Biochemist: The target is a proteasome beta subunit from Chlorophyta: MDFFVGIKGKDFVLVCSDTSASQSIISIKQDEDKIVPIDDHKVFCIAGEAGDRVNFSEYIIANVRLYALRNGTELNTKSIANYTRGELATALRSSPYHCNLLLAGYDKETGPSLYWLDYLATLSKVNTGGTGYGSYFTLSLFDKMWHPDLTLDEAVAMIDAGIAEVKKRLVVAPPHYILKVVDKDGVRVVKTV

The starting design is an 81-residue minibinder: QVEEAIALLEELKGFRPSDKDEFNDLVKEAIDLLFDMMQEADDEDELDEVDELFDKLEDIKLEFAEKEEEEEEEEDDDDDN

Where do they meet?

Structural biologist: The binder's second and third helices lie against a mostly helical surface, where target Y67, L75 and Y83 sit among polar and charged residues. All structures and binding effects here are computed, not measured.

Biochemist: Each design edits the reference, the best binder so far. What about F to Y at position 35, D to E at 36 and E to R at 58?

Structural biologist: Predicted affinity falls sharply. In helix 2, F35 rests against target N63, Y67, L75 and Y83, while D36 hydrogen-bonds to Y67. An added hydroxyl or longer acid may fit poorly, but the variant cannot be placed reliably.

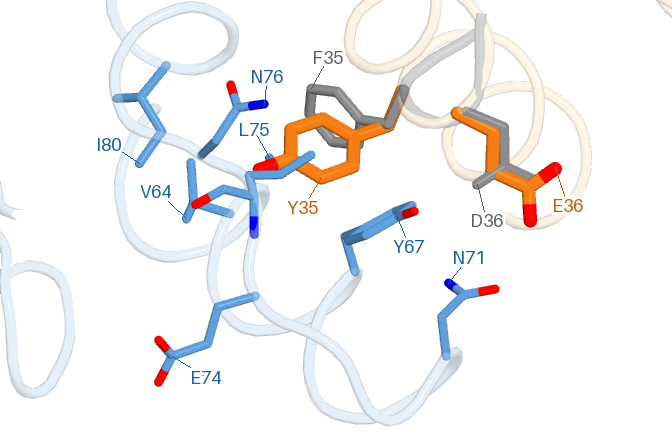
Edits at 35 and 36 overlaid on the reference pose, old side chains gray and new orange, with target Y67 and L75 in blue. The close-ups each come from a single predicted structure, whose polar contacts are dashed; the discussion ignores those that don't recur across predictions.

Biochemist: And E to Y at position 29, M to T at 38 and L to V at 47?

Structural biologist: That scores far below the reference, with no dependable pose. Binder M38 and L47 both lean on target N82, and shorter, branched replacements may not reach it.

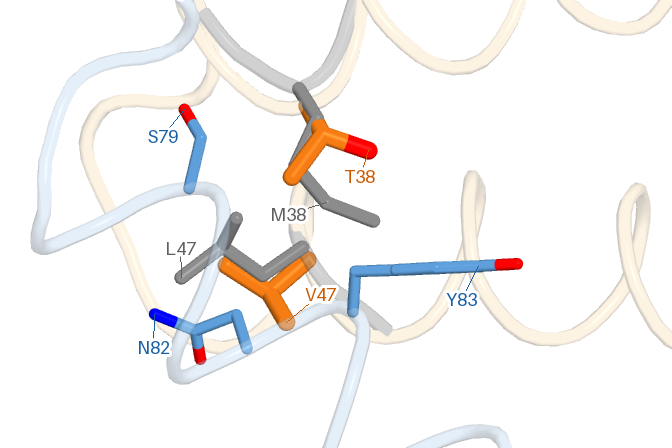
Edits at 38 and 47 on the reference pose, near target S79, N82 and Y83.

Biochemist: D to S at position 32, with F to I at 35?

Structural biologist: It comes out far behind in the prediction, its placement uncertain. Serine cannot reproduce D32's salt bridge to target R70, and isoleucine lacks F35's ring. Either could matter.

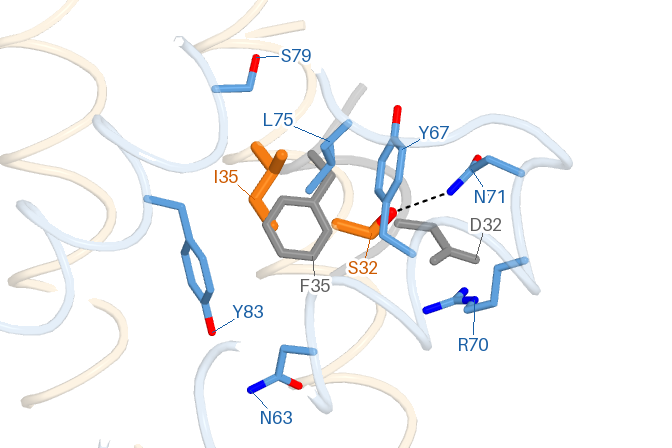
Edits at 32 and 35, with target Y67, R70 and Y83.

Biochemist: What of L to I at position 57 and E to A at 71?

Structural biologist: Predicted affinity rises, making this the reference. The contacts don't explain it: neither helix 3 position steadily touches the target, before or after, and binder Q39 loses hydrogen bonds to target N76 and S79.

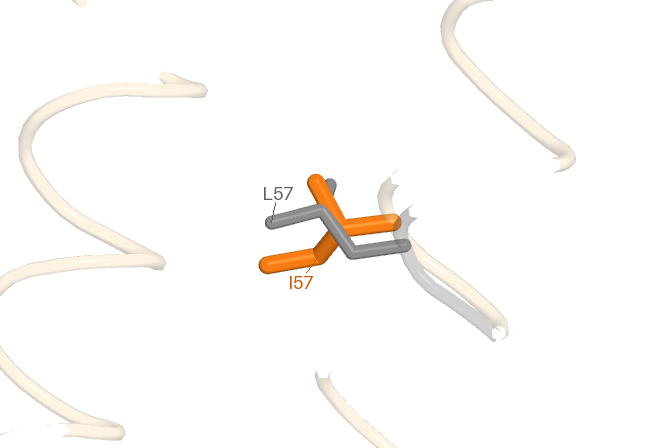
L to I at position 57, with no target residue close enough to draw.

Biochemist: Next, L to Y at position 34, L to V at 47 and D to N at 51?

Structural biologist: The modelled interaction gets much stronger, and all three carry forward. Where L34 had no steady contact, Y34 lies against target Y83 and hydrogen-bonds to its backbone. Position 51 trades a salt bridge with target R85 for a hydrogen bond to N82, while V47 only grazes the surface. The new bonds plausibly help, though no edit is isolated.

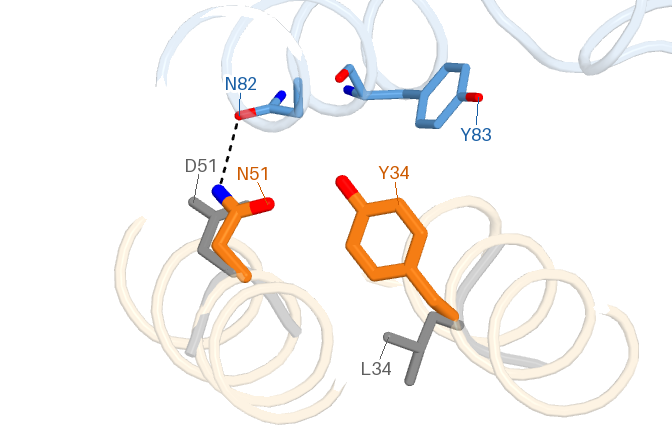
Edits at 34 and 51 beside target N82 and Y83, with the old binder laid onto the new pose.

Biochemist: D to Y at position 36 and V to Y at 47?

Structural biologist: The pair is predicted to be very harmful. Y47 gains packing against target K78 and N82, but Y36 loses the hydrogen bond to target Y67. Binder Y34, M38 and Q39 also lose hydrogen bonds, suggesting the added bulk disturbs helix 2's seating.

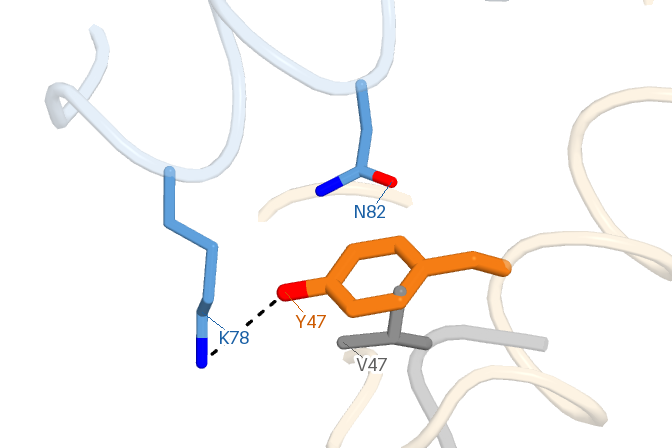
V to Y at position 47, with target K78 and N82.

Biochemist: How about D to S at position 32, Y to P at 34 and D to Q at 59?

Structural biologist: Predicted affinity drops steeply, and no trustworthy pose emerges. The acids pairing with target R70 and R93 are gone, and proline removes Y34's ring while probably distorting helix 2.

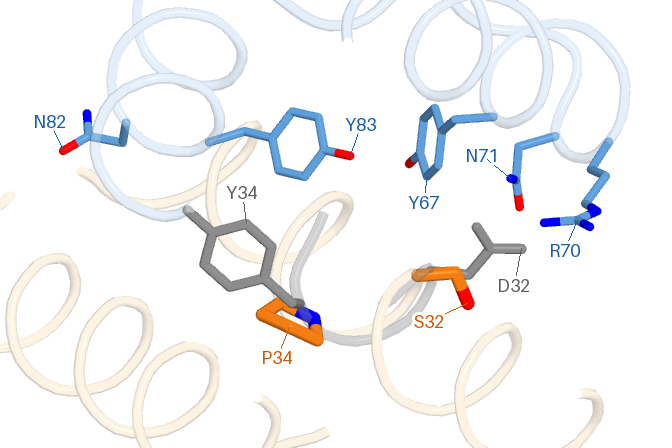
Edits at 32 and 34 on the reference pose, near target R70 and Y83.

Biochemist: Q to H at position 39, F to V at 54 and D to E at 59?

Structural biologist: This scores far below the reference, with its contacts unresolved. Histidine may not match Q39's hydrogen bonds to the target loop at E74 and N76, and valine may underfill F54's place against target Y83, G86 and E87.

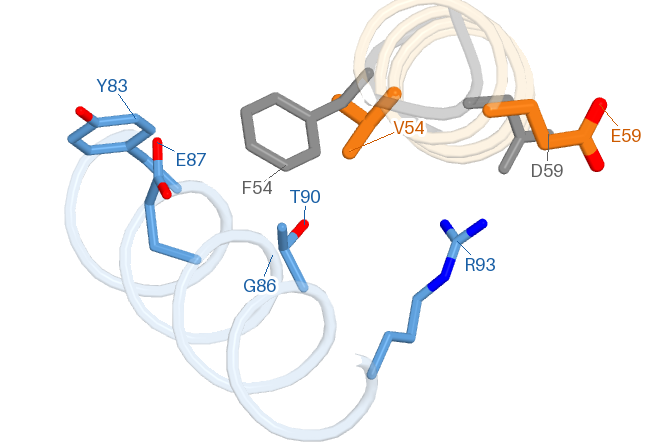
Edits at 54 and 59 on the reference pose, near target Y83, G86 and R93.

Biochemist: Y to F at position 34, plus A to D at 41?

Structural biologist: The modelled interaction gets weaker. F34 has no hydroxyl and loses steady contact with target Y83. In the binder's loop, D41 loses A41's backbone hydrogen bond to target K78. Either loss could be responsible.

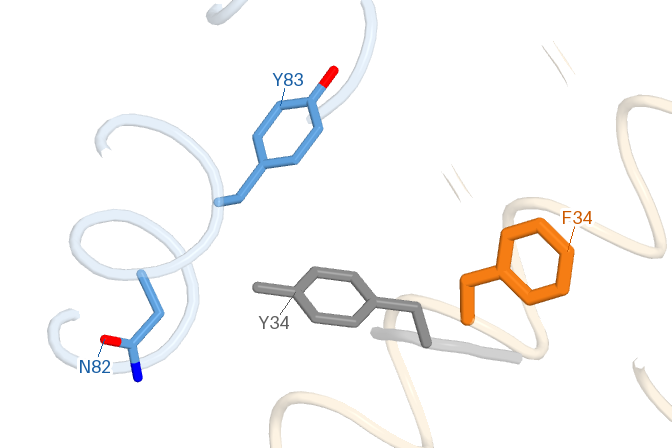
Y to F at position 34, with target N82 and Y83.

Biochemist: What about K to R at position 28, F to H at 35 and M to E at 38?

Structural biologist: It lands far behind in the prediction, without a convincing placement. K28 only brushed target R70, so the likelier cause is putting polar groups where F35 and M38 supplied hydrophobic packing.

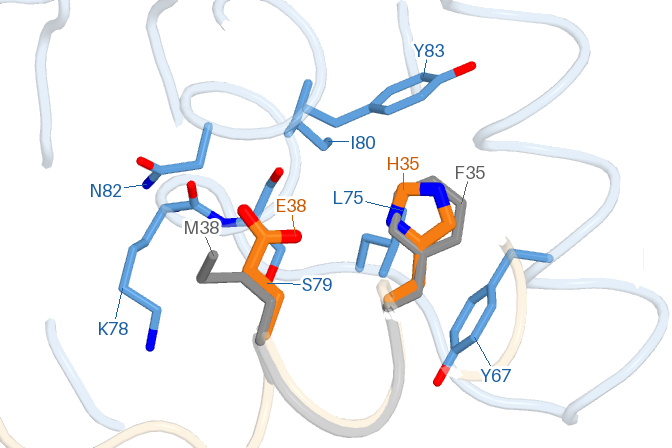
Edits at 35 and 38 on the reference pose, near target Y67, L75 and N82.

Biochemist: D to F at position 36 and K to L at 61?

Structural biologist: Predicted affinity falls a long way, and the pose is uncertain. K61 scarcely reached target Y59, so I suspect the loss of D36's hydrogen bond to target Y67.

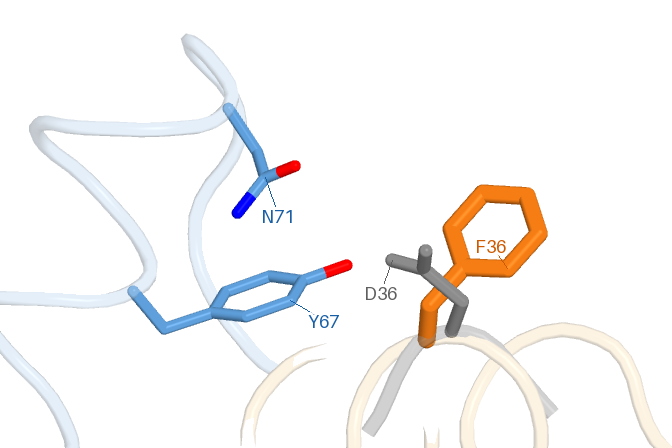
D to F at position 36 on the reference pose, near target Y67 and N71.

Biochemist: F to I at position 54 with L to F at 62?

Structural biologist: The modelled interaction gets much weaker, and the binder sits differently. I54 meets target A62, R65 and L66 instead of the Y83 patch, while F62 loses L62's contact with target R93. Hydrophobicity alone seems insufficient without a matching shape.

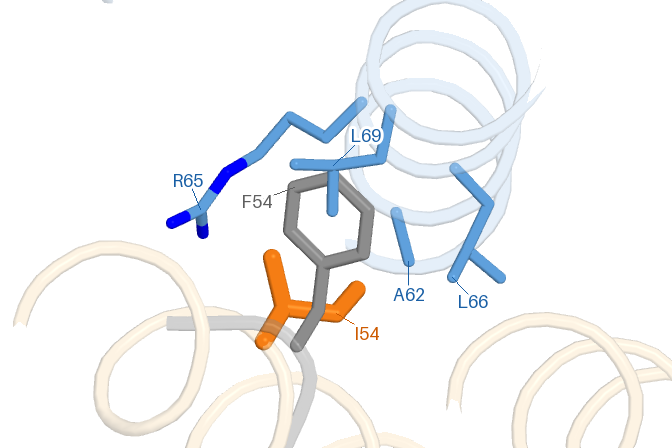
F to I at position 54 near target A62, R65 and L66, with the old binder laid onto the new pose.

Biochemist: F to M at position 35, Q to N at 39 and N to H at 51?

Structural biologist: Together they are predicted to be very harmful, leaving no reliable arrangement. F35's ring disappears, asparagine may fall short of the target loop, and histidine may not preserve N51's bond to target N82.

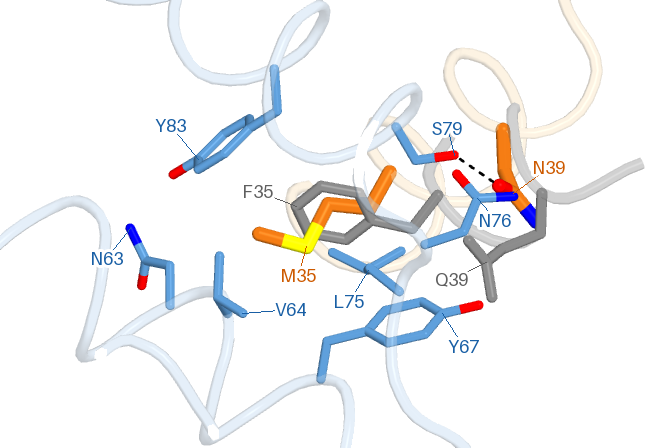
Edits at 35 and 39, with target Y67, L75 and N76.

Biochemist: M to N at position 38, Q to N at 39 and F to L at 54?

Structural biologist: That scores far below the reference. All three contacting side chains shrink, possibly costing packing and hydrogen bonds, but without a credible pose the cause stays open.

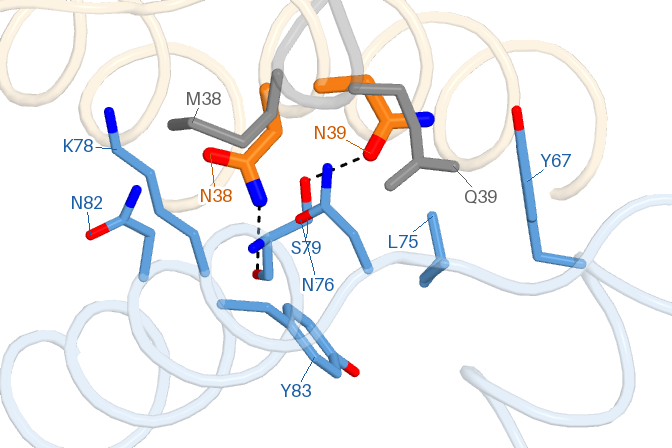
Edits at 38 and 39, with target N76, S79 and N82.

Biochemist: F to L at position 54 and E to N at 58?

Structural biologist: This comes out ahead in the prediction and becomes the reference. L54 still nestles against target Y83 and G86. E58 put a negative charge near target E87, whereas neutral N58 hydrogen-bonds to E87 and T90. Relieving that repulsion is a plausible explanation, though leucine may contribute.

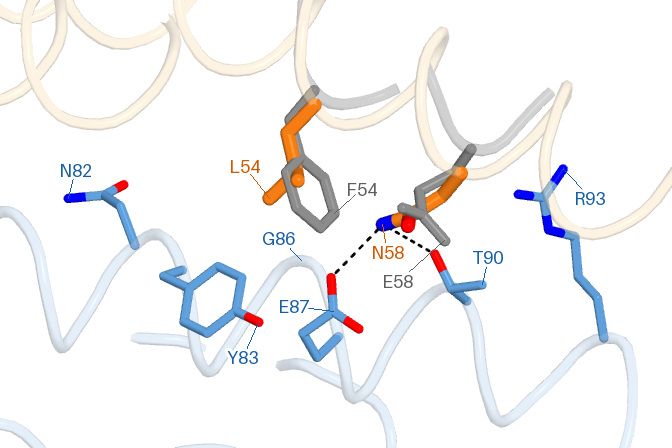
Edits at 54 and 58, with target Y83, G86, E87 and T90.

Biochemist: Y to N at position 34 and M to V at 38?

Structural biologist: Predicted affinity falls heavily, with no well-defined pose. The shorter side chains probably cannot replace Y34 against target Y83, or M38 against target S79 and N82.

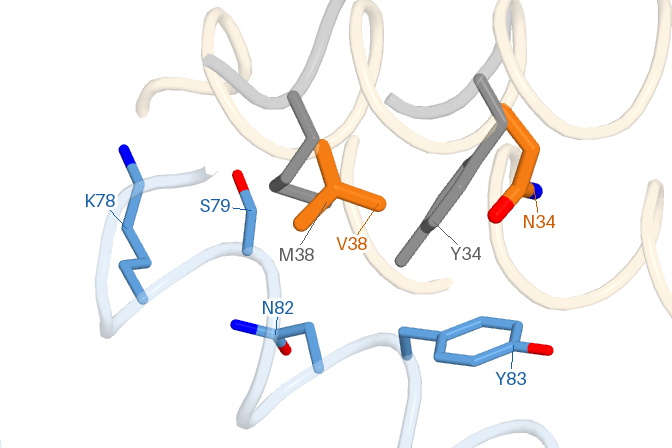
Edits at 34 and 38 on the reference pose, near target S79, N82 and Y83.

Biochemist: Which design is best overall?

Structural biologist: The one carrying Y34, V47, N51, L54, I57, N58 and A71. It scores far above the start, with a confidently predicted interface: QVEEAIALLEELKGFRPSDKDEFNDLVKEAIDLYFDMMQEADDEDEVDEVNELLDKINDIKLEFAEKEEEAEEEEDDDDDN

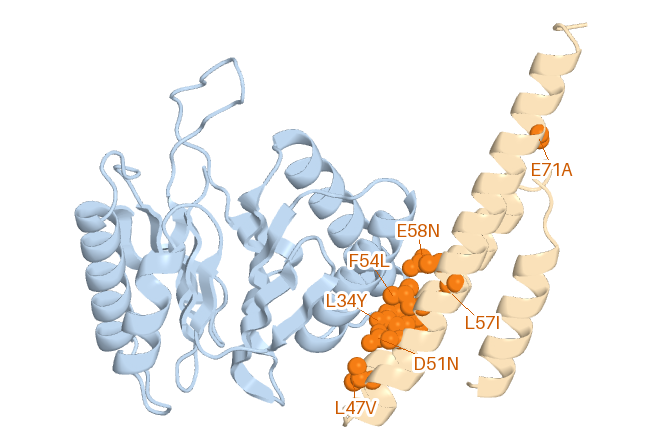
The whole complex, target pale blue and binder pale orange, with side chains that differ from the start as orange spheres.

Biochemist: So what does this target want?

Structural biologist: On binder helix 2, the predictions favor hydrophobic F35 and M38, tyrosine at 34 to engage target Y83, and glutamine at 39 to reach the target loop. Aspartates at 32 and 36 suit target R70 and Y67.

On helix 3, they favor neutral hydrogen-bonding side chains at 51 and 58, leucines at 54 and 62 for packing, and an acid at 59 facing target R93.

Because the edits come in groups, individual preferences remain inferences. Still, the predictions argue against replacing F35, shortening 38 or 39, putting aromatics at 36 or proline within helix 2, and placing negative charge beside target E87.